# Side chains at the interface of a minibinder and a nucleotide hydrolase

The target is an oxidized purine nucleoside triphosphate hydrolase from Microbacteriaceae. Its binding site spans a glutamate-rich helix, the loops around it and several neighbouring strands.

Target sequence: MFAVAVTYLLRDGADGPEVLLGNKLTGIGTGRLVGPGGKLEPGESAEQAAIRETLEEVGVVVSSVVRIAELAYTFPRRPSWSQSSTAFLSRDWRGDPRSSDELEPQWFSVSRIPFDRMWDDARLWLPGALTGRFIRADCSYAADNATVDTFRLLD

The binder has 91 residues and meets this site with helix 2, helix 3, nearby loops and its C-terminal tail.

Starting binder sequence: GPLTEEQIEEIWDAMSAKNRRAMVLLYRLLRANGPDEVLENQASRATARAAKKAGLPATPELIEAFKRSVSENPDAFEALVGPPDEDLSLH

Predicted starting complex, target first:
Amino acid sequence: MFAVAVTYLLRDGADGPEVLLGNKLTGIGTGRLVGPGGKLEPGESAEQAAIRETLEEVGVVVSSVVRIAELAYTFPRRPSWSQSSTAFLSRDWRGDPRSSDELEPQWFSVSRIPFDRMWDDARLWLPGALTGRFIRADCSYAADNATVDTFRLLD
Amino acid sequence: GPLTEEQIEEIWDAMSAKNRRAMVLLYRLLRANGPDEVLENQASRATARAAKKAGLPATPELIEAFKRSVSENPDAFEALVGPPDEDLSLH
């Protein structure tokens, strides 16, 4: 199981807090809304990967992050997709998000995240995690590789 | 001290395509916007990891010499990024 990291950038908008998500352009999540992120390199911490991937994918310089989630994903029908994810939140960043070959970013109101465009598990944990509350969970996907079969919060 | 062309190539080859692309973008941002300690530290860490993977000592002198090589001609290094790896990240 390989490891990935993701960053949820926050800002204050006119109608409340907003989060940066983007249309994923490559790989297994193509067409879904995701935060900027990707696979850890050998010897790289999850925080280092989150900051590097955010710069590469949306051109934003992140100065600090808060760890908000750790998820273990299993895909029984596609074992090579199984991965662990560390999620970070940041309000300490600068620059203007821009599209890359991997991600087309857009700001969304935290209260109106279009979860039907995200991986199925996001609606189960992301709203709580965006308040800064740390969560750890195991998530198993069903045979269709698109619907959550089991989602278990860990202590 | 200066790095040889061979040592520069060894460090670059030890980076992933995503890390190489990030290095090119980083130095373009430094050129456009001026000095930035966060970006410089990111470049130093990525260089140190690649140097160790290539079997080279990750000394401050080696790290700064490699960074200088990329900063002086990022377009040449962009030509050597290579194709992207298969993307199995959920993100």

All structures and shifts in binding described here come from computation, with nothing measured at the bench. Each trial makes one change to the template, meaning the best design so far, and is compared with it.

## Helix 3 and the binder's loops

Trial 1. What does Arg45Asp, a charge reversal in binder helix 3, do?

Prediction: The predicted affinity increases. Arg45 only grazes the target's Gln48, whereas Asp45 forms a hydrogen bond with it, and binder Val38 gains contact with target Ser63. The short carboxylate is probably better placed to meet the glutamine's amide. Asp45 enters the template.

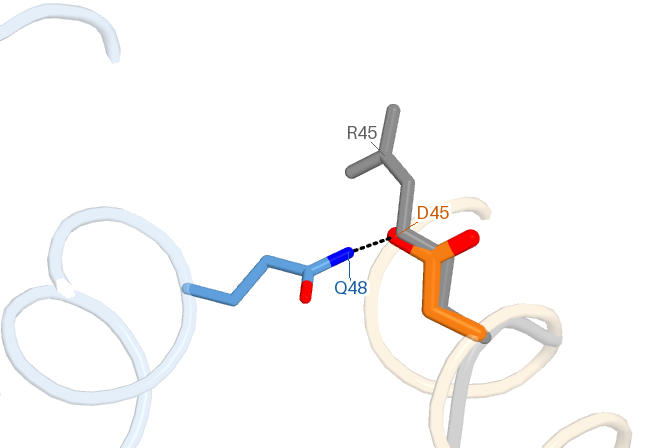
Arg45Asp beside target Gln48, with the old side chain in gray, the new one in orange and the target's residues in blue. In every panel, a dashed line is a polar contact in that particular model; the text follows the consensus of the predictions, so the two can differ.

Trial 2. How does Asp36Glu, in the loop before binder helix 3, fare?

Prediction: It decreases predicted affinity. Either acid forms a salt bridge with the target's Arg94, so the contacts do not explain the difference. The longer, more flexible glutamate may cost more to hold in place. Asp36 stays.

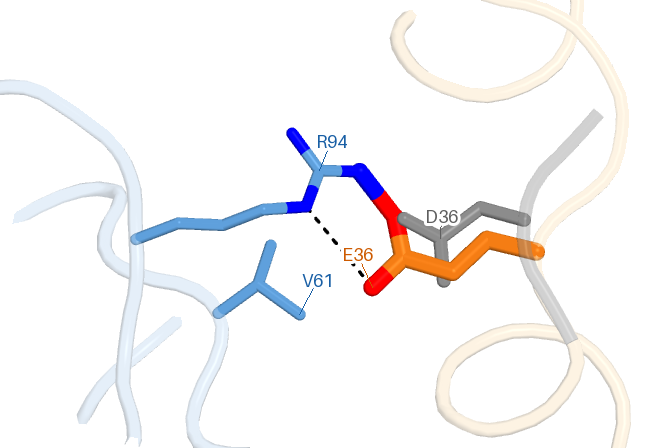
Asp36Glu with target Val61 and Arg94.

Trial 3. What follows from Asp87Pro in the binder's tail?

Prediction: Predicted affinity decreases sharply. Asp87 forms a salt bridge with target Lys24, hydrogen bonds to Thr26, rests against Gly27 and shares a backbone hydrogen bond with Ile28. The variant cannot be placed reliably, so its contacts are unknown. Proline lacks both the charge and a backbone NH, and it restricts the chain's shape, any of which could upset the pairing with this loop. The template keeps Asp87.

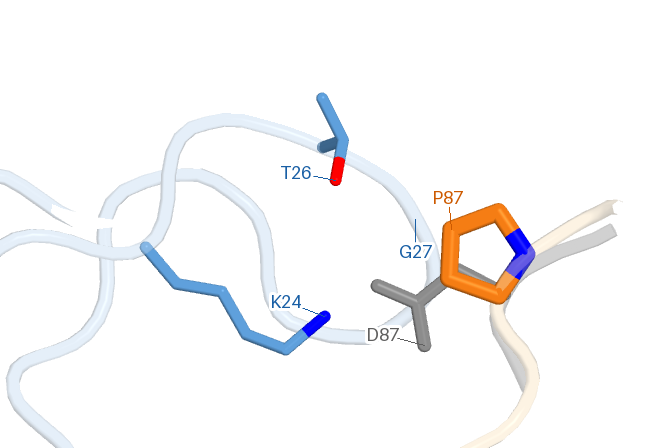
Asp87Pro with target Lys24, Thr26 and Gly27.

## The target's helix and the loop before it

Trial 4. What is the effect of Gln42Leu in binder helix 3?

Prediction: A large increase in predicted affinity results. Gln42 makes only glancing contact with target Ile51, Arg52 and Leu55. Leu42 settles against Ile51 and Arg52, and binder Ala22 picks up contact with target Glu56. The isoleucine and the hydrocarbon stem of the arginine likely offer a nonpolar surface that suits leucine better than an amide. Leu42 is carried forward.

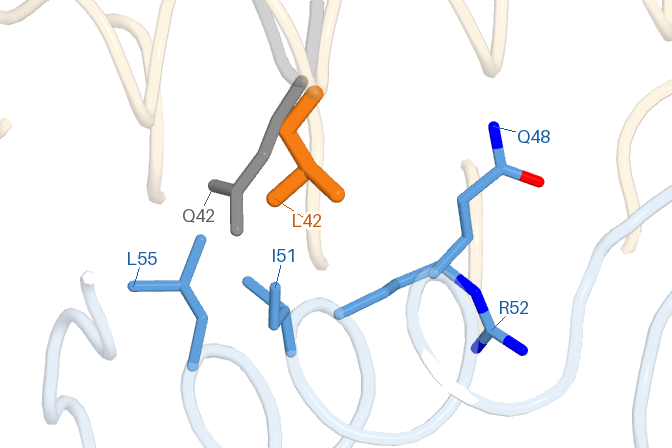
Gln42Leu with target Gln48, Ile51, Arg52 and Leu55.

Trial 5. How does the design respond to Asn19Tyr in binder helix 2?

Prediction: Its predicted affinity decreases. Asn19 lies against target Glu41 and Arg52 and hydrogen bonds to the latter. Tyr19 retains these interactions and adds packing and a hydrogen bond with Glu44. However, binder Arg49 loses its salt bridge and packing with that same glutamate, and binder Ala22 leaves target Glu56. The bulky ring seems to gain contacts at its neighbours' expense, and the change is dropped.

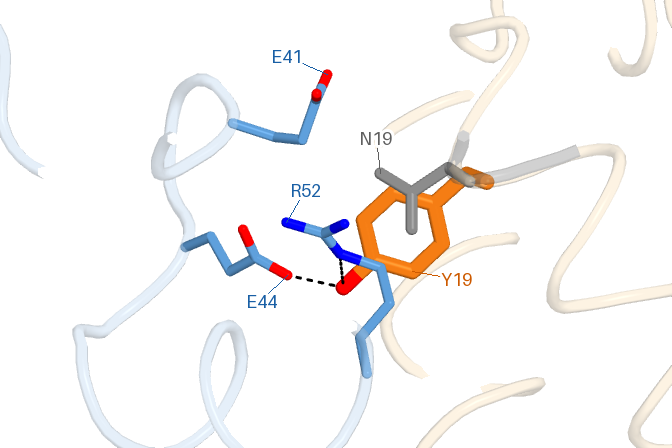
Asn19Tyr with target Glu41, Glu44 and Arg52.

Trial 6. What does Arg49Tyr do in binder helix 3?

Prediction: It greatly decreases predicted affinity. Arg49 lies along target Gly43 and Glu44 and forms a salt bridge with Glu44, while Tyr49 contacts only Pro42. Target Glu56 also trades contact with binder Ala22 for Lys18. Pairing with the acidic loop apparently outweighs any repulsion between Arg49 and the target's nearby Arg52. Arg49 remains.

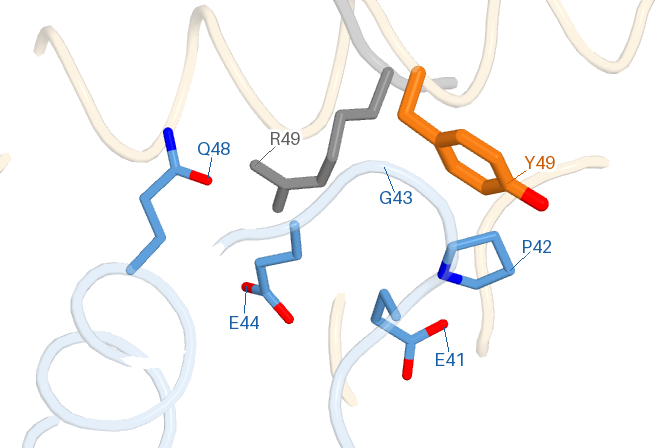
Arg49Tyr with target Glu41, Pro42, Gly43, Glu44 and Gln48.

Trial 7. What happens when Leu42Ala shortens a side chain in binder helix 3?

Prediction: There is a steep decrease in predicted affinity. Alanine keeps no stable contact with the target, so the packing against Ile51 and Arg52 is gone, as is that of binder Ala22 against target Glu56. A methyl group is presumably too short to reach this surface. The template retains Leu42.

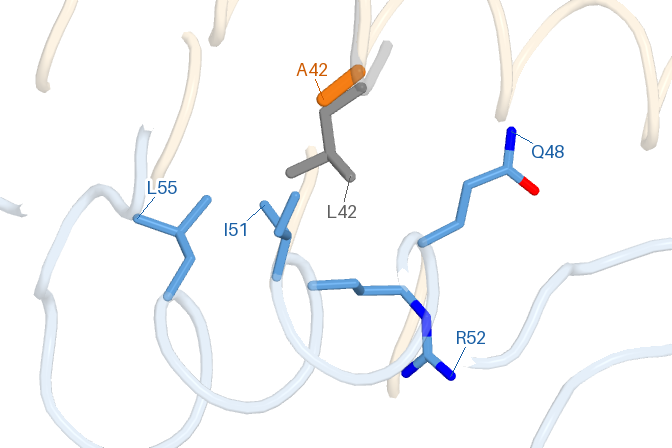
Leu42Ala with target Gln48, Ile51, Arg52 and Leu55.

Trial 8. How does Arg21Asp, a charge reversal in binder helix 2, fare?

Prediction: Predicted affinity decreases by a wide margin. Arg21 rests on target Glu56 and forms salt bridges with Glu56 and Glu102. Asp21 instead puts a negative charge near Glu56, probably turning attraction into repulsion. New packing between binder Lys18 and that glutamate does not compensate, and Arg21 stays.

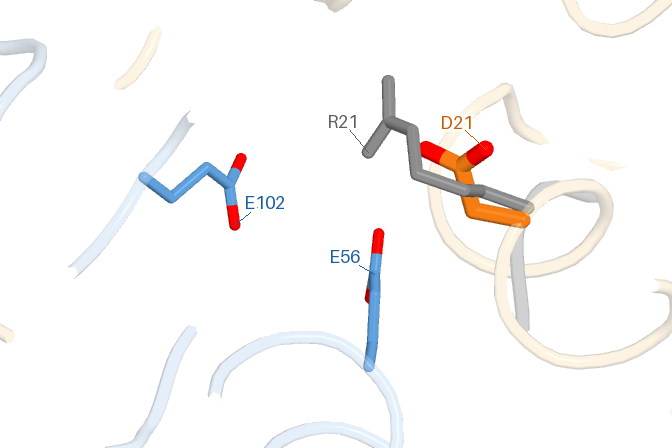
Arg21Asp with target Glu56 and Glu102.

Trial 9. What comes of Leu42Phe, which puts an aromatic ring on binder helix 3?

Prediction: The change strongly decreases predicted affinity. Phe42 touches target Arg52 but lacks leucine's contact with Ile51, and target Glu56 again exchanges binder Ala22 for Lys18. Binder Arg49 is no longer close to the positive charge of Arg52, but any relief is insufficient. Together with glutamine and alanine, this suggests that shape matters here as well as hydrophobicity. Leu42 is kept.

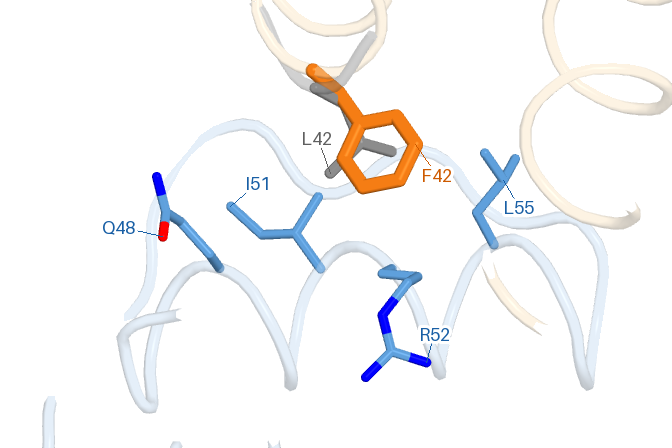
Leu42Phe with target Gln48, Ile51, Arg52 and Leu55.

## The Val61 patch and the strands by the tail

Trial 10. What does Asp36Tyr do in the loop before binder helix 3?

Prediction: Predicted affinity decreases greatly. A neutral tyrosine cannot reproduce the salt bridge from Asp36 to target Arg94. That loss may contribute, but the modelled complex is too uncertain to show where the ring goes. The template is unchanged.

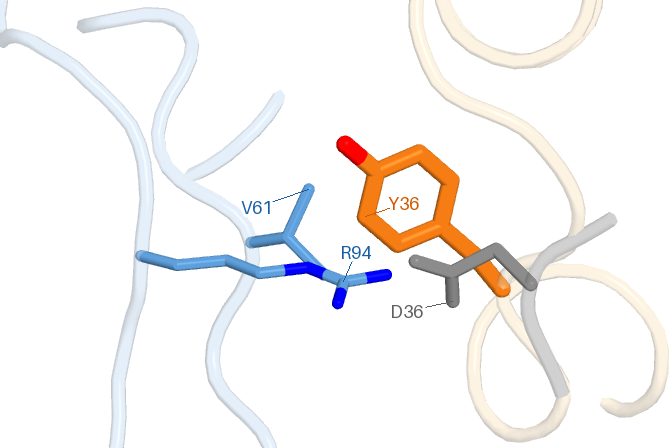
Asp36Tyr with target Val61 and Arg94.

Trial 11. How does Val38Met, early in binder helix 3, affect the design?

Prediction: It brings a large decrease in predicted affinity. Val38 sits against target Val61, whereas Met38 contacts Ile51 and Ser63 instead, and binder Ala22 loses target Glu56. A compact, branched side chain may fit beside Val61 better than a long, flexible one. Val38 stays.

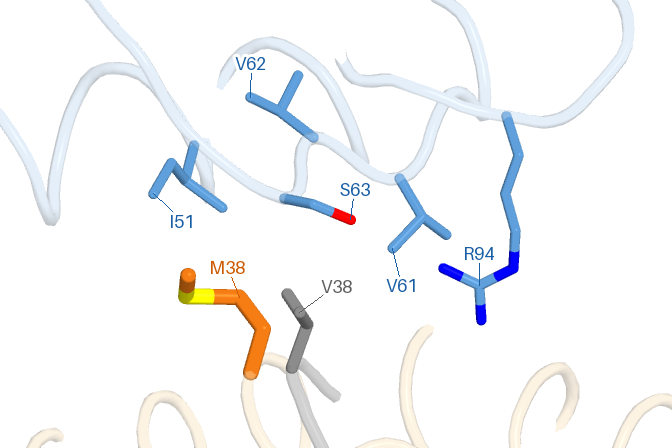
Val38Met with target Ile51, Val61, Val62, Ser63 and Arg94.

Trial 12. What follows from Ser89Asn in the binder's tail?

Prediction: A sharp decrease in predicted affinity follows. Ser89 touches target Gly38. Asn89 also reaches Val4 and Gly37 and hydrogen bonds to the backbone of Gly35. Meanwhile, binder Asp87 swaps its salt bridge with target Lys24 for packing and a backbone hydrogen bond, loses its contacts with Thr26 and Gly27, and comes near the negatively charged Glu53. The larger residue appears to disturb the tail's seating, so Ser89 is retained.

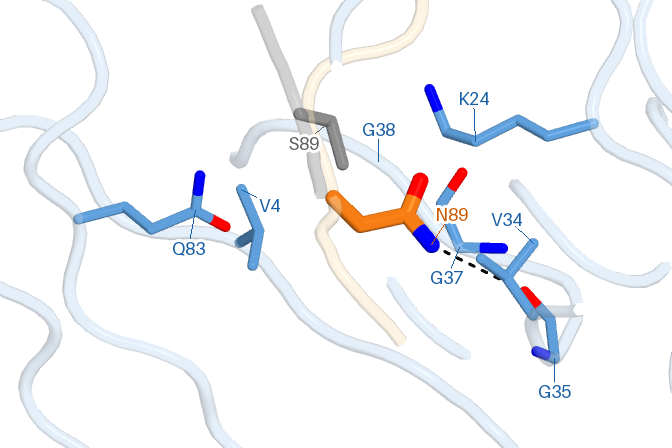
Ser89Asn with target Val4, Lys24, Gly35, Gly37 and Gly38.

## Around the target's Glu41 and Arg94

Trial 13. What is the effect of Asn19Thr in binder helix 2?

Prediction: The change increases predicted affinity. Thr19 gives up asparagine's packing and its hydrogen bond to target Arg52, and hydrogen bonds to Glu41 instead. A compact hydroxyl donor may suit this carboxylate without the crowding suspected for tyrosine. Thr19 joins Leu42 and Asp45 in the template.

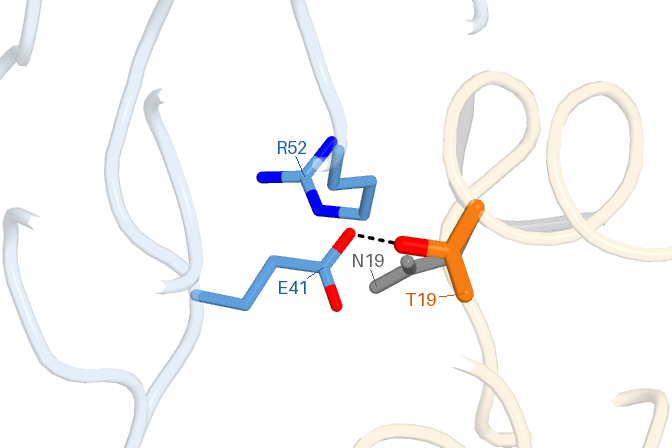
Asn19Thr with target Glu41 and Arg52.

Trial 14. How does the loop change Asp36Tyr fare in a template carrying Thr19?

Prediction: Predicted affinity decreases. Tyr36 lies against target Val61 and Arg94 and hydrogen bonds to Ser63, but the salt bridge is gone. Binder Leu25 and Leu39 both lose target Leu55, and Leu25 replaces Ala22 against target Glu56. The ring's contacts seem not to repay the lost charge pair and shifted packing. Asp36 remains.

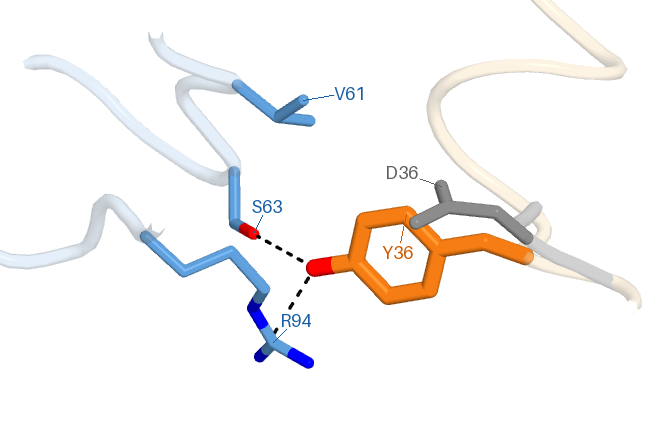
Asp36Tyr with target Val61, Ser63 and Arg94.

Trial 15. What happens when Val38Glu adds a charge to binder helix 3?

Prediction: The result is a decrease in predicted affinity. Val38 contacts target Val61 and Ser63. Glu38 still touches Ser63, hydrogen bonds to it and forms a salt bridge with Arg94, but it leaves Val61, and binder Asp45 loses packing against target Gln48. As with methionine, giving up the fit between the valines is a plausible cost. Val38 is kept.

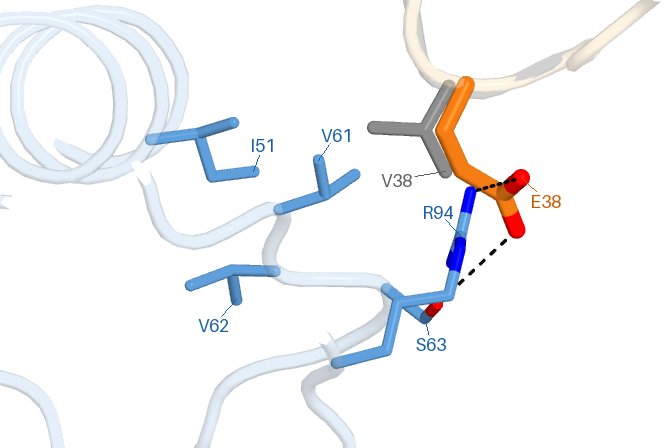
Val38Glu with target Ile51, Val61, Val62, Ser63 and Arg94.

Trial 16. What does Arg49Ala do in binder helix 3?

Prediction: It decreases predicted affinity steeply. In this template, Arg49 forms salt bridges with target Glu41 and Glu44 and lies along Gly43 and Glu44. Ala49 merely brushes Pro42, and binder Leu39 loses target Leu55. Since tyrosine also fares poorly, this position probably depends on a positive charge with long reach. Arg49 stays.

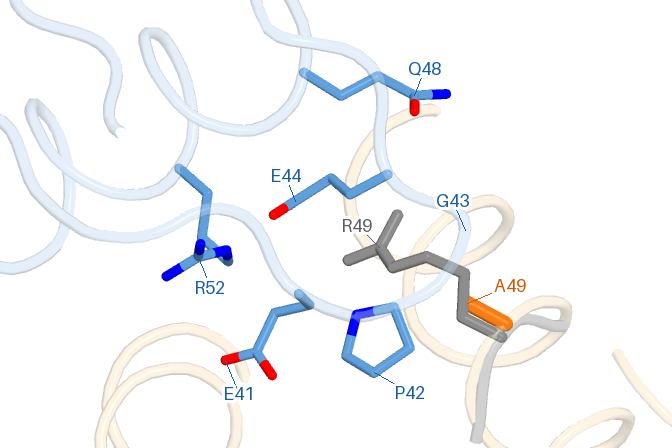
Arg49Ala with target Glu41, Pro42, Gly43, Glu44, Gln48 and Arg52.

## The whole interface

The best design in the series combines Asn19Thr, Gln42Leu and Arg45Asp. Its predicted affinity is far higher than that of the starting design, and its interface is modelled with confidence.

Final binder sequence: GPLTEEQIEEIWDAMSAKTRRAMVLLYRLLRANGPDEVLENLASDATARAAKKAGLPATPELIEAFKRSVSENPDAFEALVGPPDEDLSLH

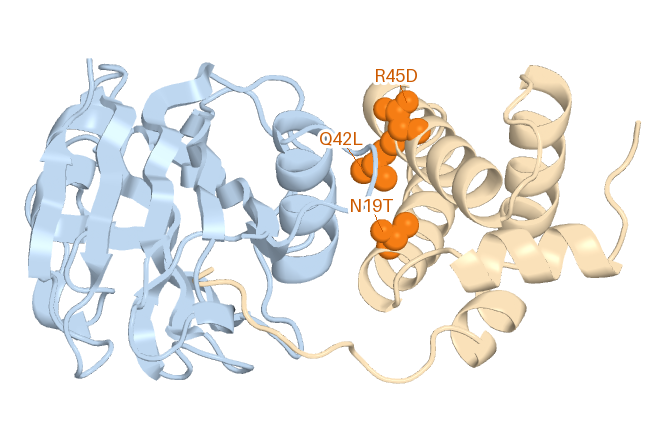
The final complex, with the target in pale blue, the binder in pale orange and the side chains that differ from the start as orange spheres.

The predictions favor closely fitted aliphatic side chains on binder helix 3: leucine at 42 against target Ile51 and Arg52, and valine at 38 against Val61. Binder Leu25 and Leu39 extend this patch over target Leu55, though neither is varied.

Around the patch, they favor complementary charges and short hydrogen-bonding groups. Binder Arg49 meets the target's Glu41 and Glu44, Asp36 meets Arg94, Thr19 meets Glu41 and Asp45 meets Gln48. Arginine is much preferred to aspartate at 21, beside target Glu56, although binder Lys18 supplies the salt bridges there in the final model. In the tail, Asp87 and a small serine at 89 are favored, while the untested Leu88, Leu90 and His91 contact the target's strands and loops.

The predictions argue against alanine, glutamine or phenylalanine at binder position 42, longer side chains at 36, 38 and 89, a bulky ring at 19, proline at 87, an acid at 21 and loss of the positive charge at 49. On this target, they tend to favor a side chain that fits while preserving its neighbours' interactions over one that adds contacts by displacing them.